Side-chain swaps in a minibinder against L-rhamnose mutarotase

A phenylalanine projects from a helix of the target, L-rhamnose mutarotase, and the last helix of a 69-residue minibinder lies against its ring. All structures and outcomes described here are computed with a structural model and, though plausible, have not been checked by experiment.

Target sequence: MKRYGSIIGVRPEKLEEYKKLHAAVWPEVLRTIRECHIRNYSIYYKDGLLFSYYEYVGTDYEADMKKMAADPVTQKWWTFCEPCQQPLDTRADGEWWAVMEEVFHTD

Starting binder: GPPGYEPEPVDPETFERVYEALEEYAEELGLDEDRLYFIAEYGARNFPDPLSEEARRELKELIEYHARQ

Structure prediction before any mutation:
Amino acid sequence: MKRYGSIIGVRPEKLEEYKKLHAAVWPEVLRTIRECHIRNYSIYYKDGLLFSYYEYVGTDYEADMKKMAADPVTQKWWTFCEPCQQPLDTRADGEWWAVMEEVFHTD
Amino acid sequence: GPPGYEPEPVDPETFERVYEALEEYAEELGLDEDRLYFIAEYGARNFPDPLSEEARRELKELIEYHARQ
């Protein structure tokens, strides 16, 4: 199992839309998340920023993330979510959400 | 949101052609440019010919769904 924390901005005028979307995430999107071995997926908001946390319990993370990105329903879902978000200037190449460094963990 | 994976970039010429083909309809429905950007990107990525009659019909339906949100 590996833990992932990520951060991205949210446009203030689209925050309520973002919250409405995530109050009723499409069942097919949720199914793909589970099939890609993602568990305990949460998104938090504070001070113009979105923070995501999830755990990966699969065996091939790159393959599972490619499978998720190739899913047409998930891509349609992202057409609604991504316009609400504001990527950080400090994100690494190839990132939409910026991946954070884990600085502490306990079981 | 995506879990930190970004798909390969779409072909810029294909993207521009799709965007331009949908722009008038999106404007008629009041869709903002940010939504149209991502819809055109989706179209360029998911259709063998994103300018076909079938692809345009499906992309216009997606635009309509966005406009009702």

At the start, binder helix 3 covers that phenylalanine, F80. Helix 2 runs along the target from Q75 to P83, while the binder's N-terminal loop reaches target Y41, Y54 and M65. Each candidate is made from the running best and compared with it.

Y65E gives a large increase in predicted affinity. The tyrosine in binder helix 3 rests on target F80; glutamate keeps that contact and adds a salt bridge to target K76. Pairing with the lysine probably explains the gain, and the swap is carried forward.

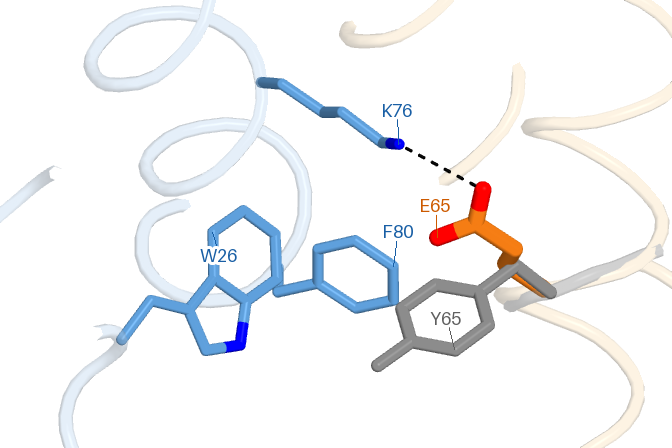
Y65E beside target W26, K76 and F80, with the old side chain gray, the new one orange and target residues blue. Each close-up shows one of several predicted models, with close polar atoms joined by dashes; only those that persist from model to model count as bonds in the text.

H66L is predicted to diminish binding sharply. This helix 3 histidine hydrogen-bonds to target T79 and lies against both T79 and F80. A leucine side chain cannot form that bond, a plausible cause, although the candidate cannot be placed reliably on the target.

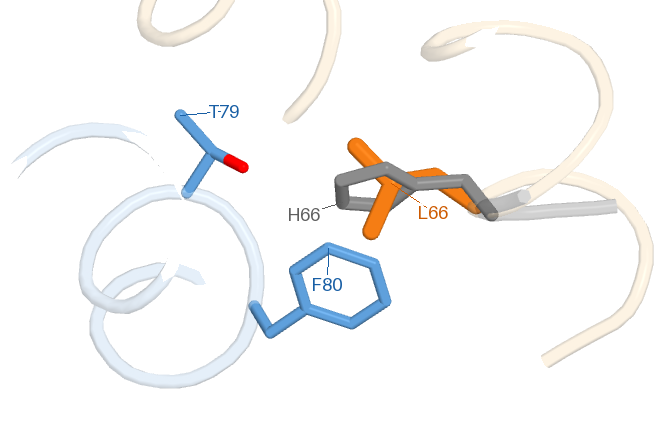
H66L with target T79 and F80.

R35K, in binder helix 2, leaves predicted affinity about the same. Lysine retains arginine's salt bridge to target E17 and its contact with P83. It also avoids the nearby positive charge of target K14, without evident benefit, so arginine stays.

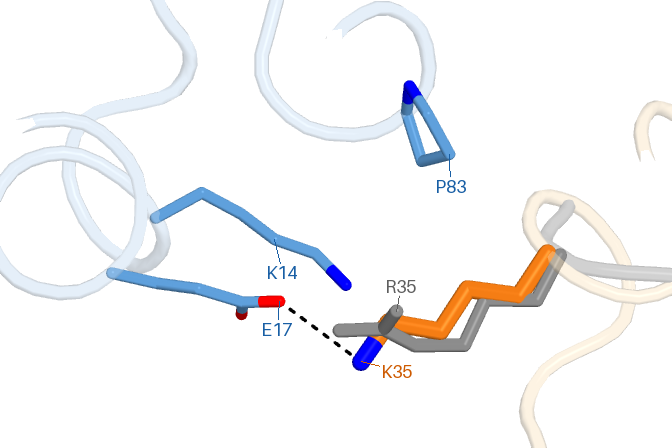
R35K near target K14, E17 and P83.

For Y5F, in the binder's N-terminal loop, the predicted effect is neutral. Tyrosine touches target M65 and A69, phenylalanine only M65. The hydroxyl appears to contribute little, and the running best stands.

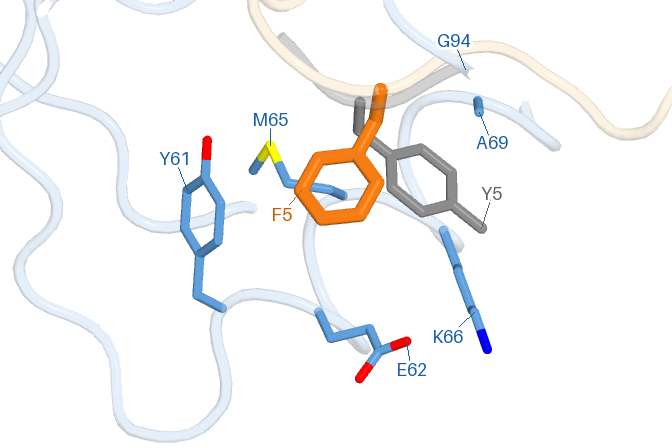
Y5F among target residues including M65, K66 and A69.

P3Y is expected neither to help nor to hurt. Proline in this binder loop sits against target Y54, M65 and M68, whereas tyrosine meets Y41 and W78. One set of contacts seems to be traded for another of similar worth, and the swap is not kept.

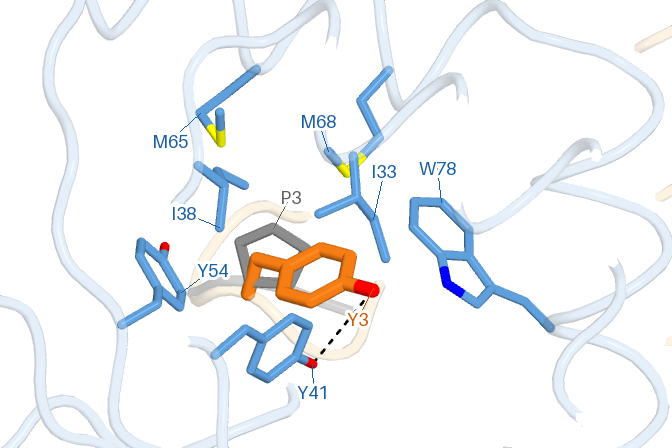
P3Y with surrounding target residues, including Y41, Y54, M68 and W78.

P3I+N46V is superior by the score. In the binder loop, isoleucine keeps target Y54 and M68 and exchanges M65 for Y41. In helix 2, valine replaces asparagine's hydrogen bond to target Q75 with packing against P72 and Q75. Branched nonpolar side chains may suit both surfaces, but neither swap is tested alone, so the credit cannot be divided. Both enter the running best.

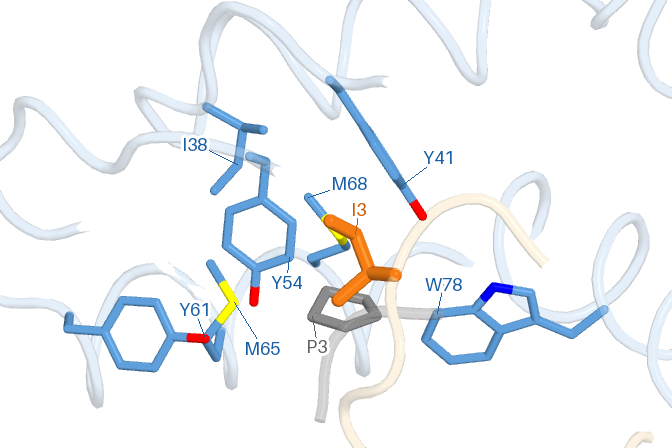
P3I amid target residues including Y41, Y54, M65 and M68.

Q69I makes no appreciable difference to predicted binding. The binder's terminal glutamine leans on target F80, and isoleucine reaches E17 as well, while binder Y5 picks up target K66. The added contacts bring no evident reward, and glutamine remains.

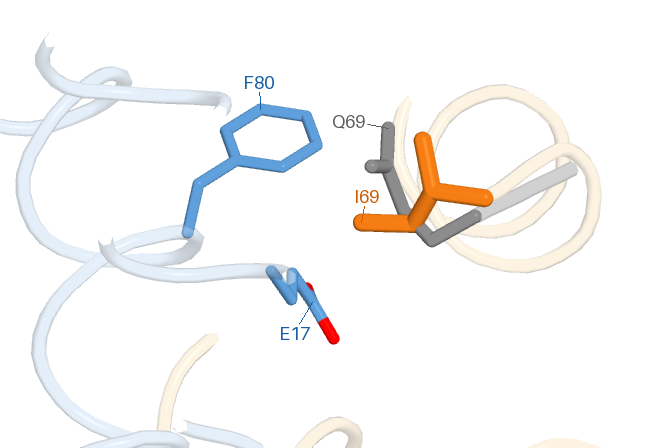
Q69I beside target E17 and F80.

With I3P+H66L, the predicted effect is strongly negative. The swaps remove the isoleucine lying against target Y41, Y54 and M68 and the histidine bonded to target T79. No trustworthy arrangement of the complex emerges. H66L was damaging alone and could account for the loss, leaving the cost of I3P unknown.

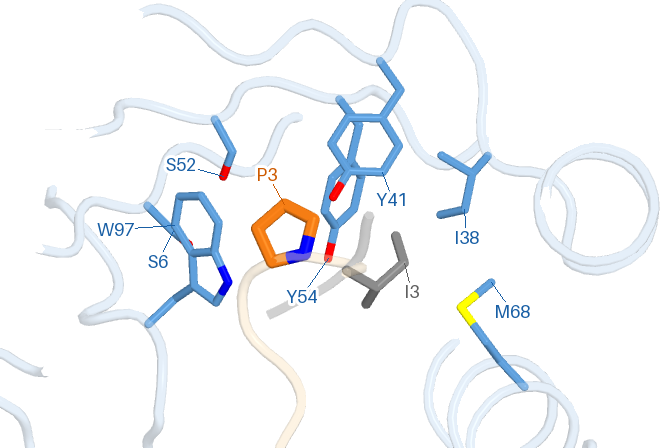
I3P, laid onto the earlier design's pose, near target Y41, Y54 and M68.

P7R is predicted to boost binding. Proline in the binder's N-terminal loop touches target W78; arginine preserves that contact, adds A69 and forms a salt bridge with E82. Its long stem and positive tip seem well matched to an aromatic ring beside an acid. Elsewhere, binder Y5 gains target K66 and binder R45 loses target Q75. This candidate becomes the running best.

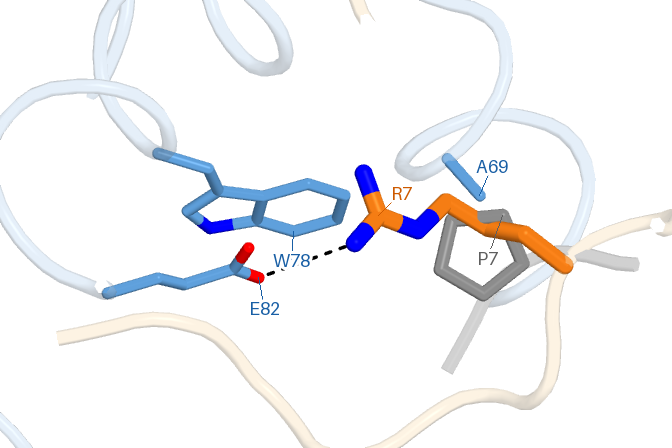
P7R with target A69, W78 and E82.

R35K, on this new background, is about level by the score. Both binder side chains pair with target E17, touch P83 and sit near the like charge of K14. The matching contacts fit the result, and arginine is retained.

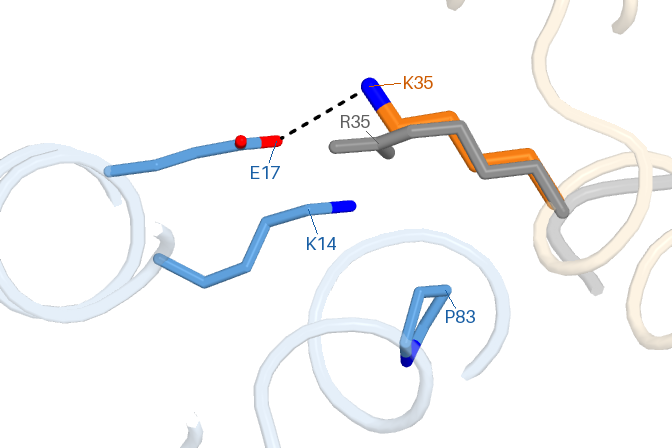
R35K alongside target K14, E17 and P83.

Predicted affinity decreases steeply with V46Y+H66M. Tyrosine in binder helix 2 meets target Q75, as valine does. Methionine in helix 3 still covers target T79 and F80 but lacks the hydrogen bond to T79. This suggests that packing cannot replace the polar contact, although the bulkier tyrosine may share the blame.

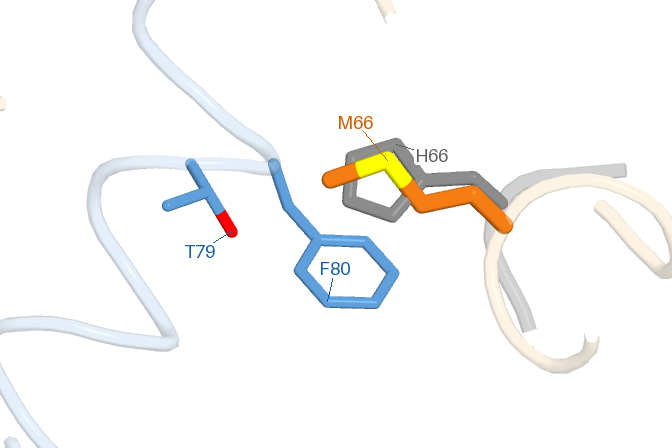
H66M against target T79 and F80.

Y42F has essentially no predicted effect. Either ring in binder helix 2 lies across target Q75, K76 and T79, so the ring probably matters more than the hydroxyl. The running best keeps tyrosine.

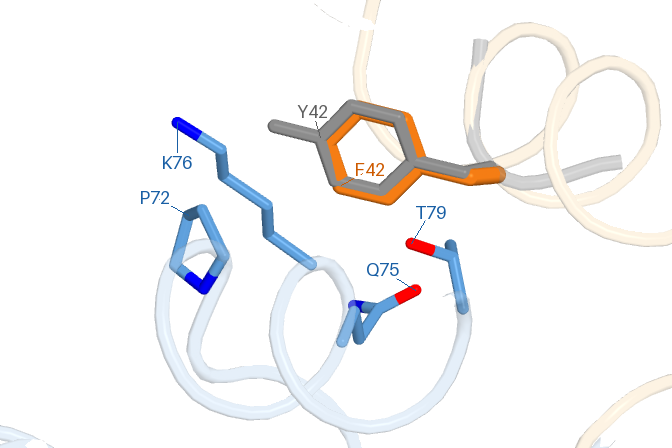
Y42F with target P72, Q75, K76 and T79.

E65K is expected to hurt binding. The helix 3 residue still touches target F80, but the salt bridge to K76 disappears with the charge reversal, the likely source of the loss. New contacts of binder P2, I3 and R45 with target M68, W97 and Q75, respectively, do not compensate.

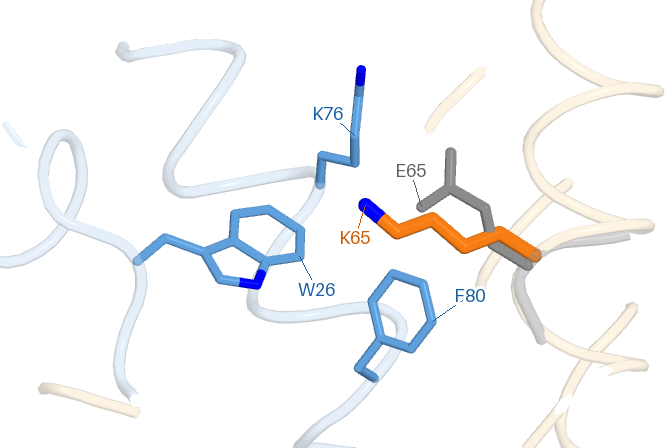
E65K near target W26, K76 and F80.

L62S is far inferior by the score. Leucine in binder helix 3 fits against target K76 and F80, while the small, polar serine only grazes K76. Lost nonpolar cover over the target's ring is the probable cause, and a new contact between binder P2 and target W96 does not offset it.

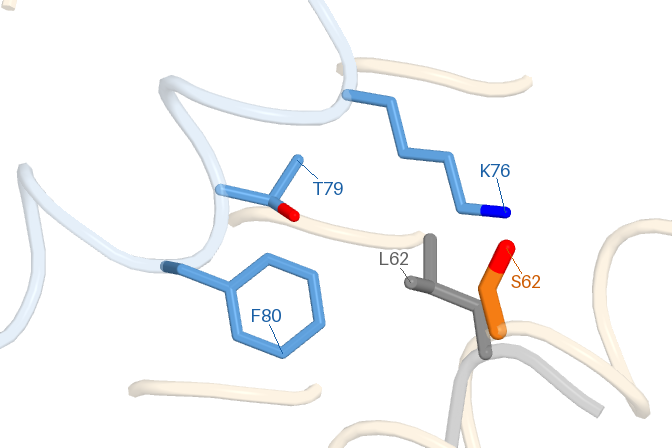
L62S beside target K76, T79 and F80.

With R35E, predicted affinity holds roughly steady. The binder's arginine pairs with target E17 and sits near K14; glutamate pairs with K14 and sits near E17. Both touch target P83. Either charge thus meets attraction and repulsion together, which may explain the tolerance. The swap is not adopted.

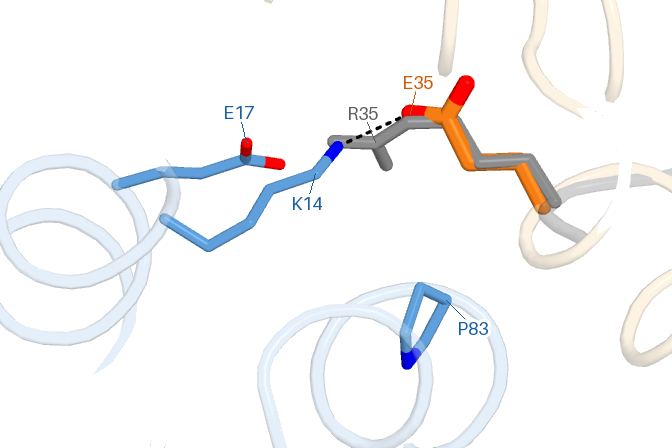
R35E with target K14, E17 and P83.

I3L+Y42D has a large negative predicted effect. In the running best, binder I3 contacts target Y54 and M65, and binder Y42 spans target Q75, K76 and T79. The candidate's placement is too uncertain to assign new contacts. Exchanging a ring for a short acid is the more drastic change and the likelier cause, but neither swap is isolated.

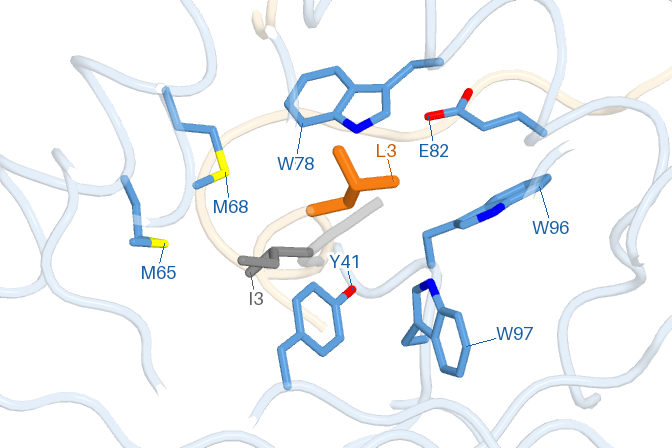
I3L among target residues including Y41, M65, M68 and W78.

H66L, applied alone to the present running best, is expected to hurt binding severely. Here leucine can be located: it touches target F80 but loses both the hydrogen bond and the packing at T79, while binder R45 gains target Q75. The result supports the inference that histidine's value lies in engaging T79.

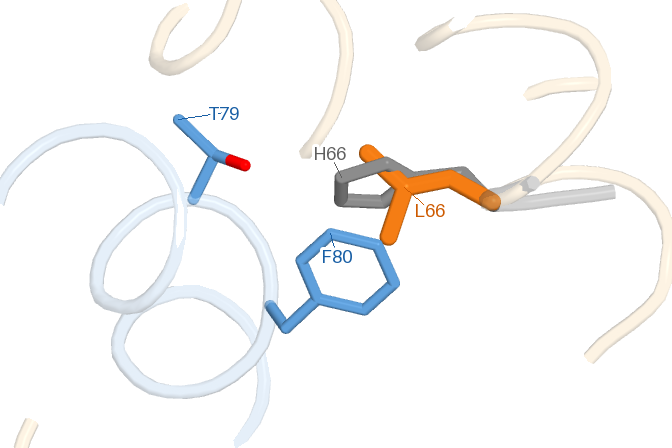
H66L next to target T79 and F80.

E65F decreases predicted affinity. Phenylalanine in binder helix 3 maintains contact with target F80 but cannot form the salt bridge to K76. Added contacts of binder I3 with target W97 and binder R45 with target Q75 fall short of making up the difference. Tyrosine, lysine and phenylalanine all reach F80 from this position, so glutamate's advantage most likely comes from its charge.

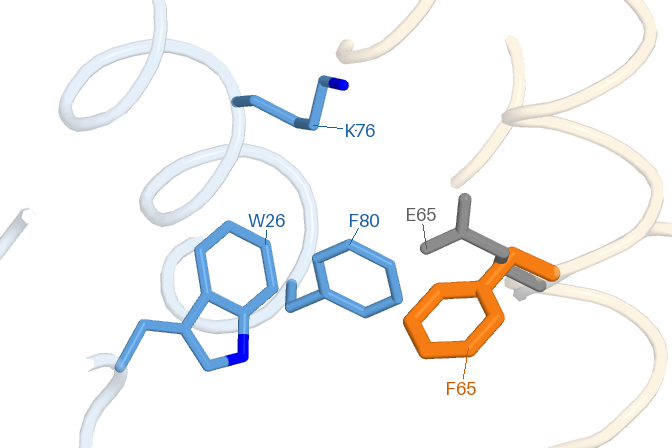
E65F with target W26, K76 and F80.

The best design overall carries P3I+P7R+N46V+Y65E. It is far superior to the start by the score, and its interface is predicted with confidence.

Final binder: GPIGYEREPVDPETFERVYEALEEYAEELGLDEDRLYFIAEYGARVFPDPLSEEARRELKELIEEHARQ

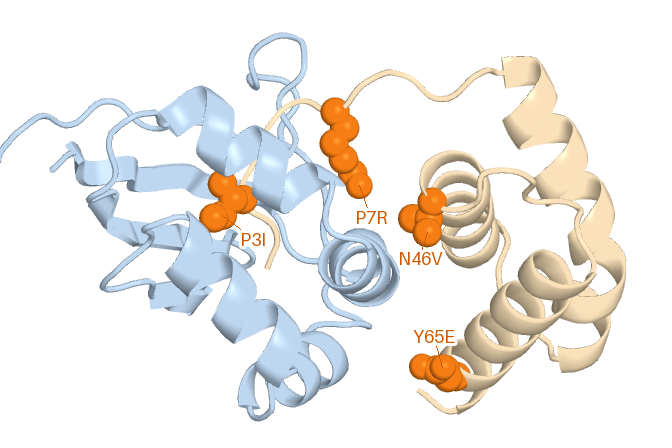
The whole final complex, with the target pale blue, the binder pale orange and the side chains that differ from the start as orange spheres.

The predictions favor a binder whose helix 3 engages target K76, T79 and F80 with mixed chemistry: a nonpolar leucine at position 62, a glutamate at 65 to pair with the lysine, and a histidine at 66 to hydrogen-bond with the threonine. In binder helix 2, either tyrosine or phenylalanine serves at 42. Binder F38 lies against target T79, E82, P83 and W96, and binder D32 and D34 pair with target K14 and R11, though these positions are untested. In the N-terminal loop, arginine is favored at 7, where it reaches target W78 and E82. Isoleucine at binder position 3 and valine at 46 are supported only as a pair.

Binder position 35 accepts either charge, and little is predicted to change on removing the hydroxyl at 5 or placing isoleucine at 69. The predictions argue against a small polar residue at 62, a positive or aromatic one at 65, a purely nonpolar one at 66 and, less certainly, a short acid at 42.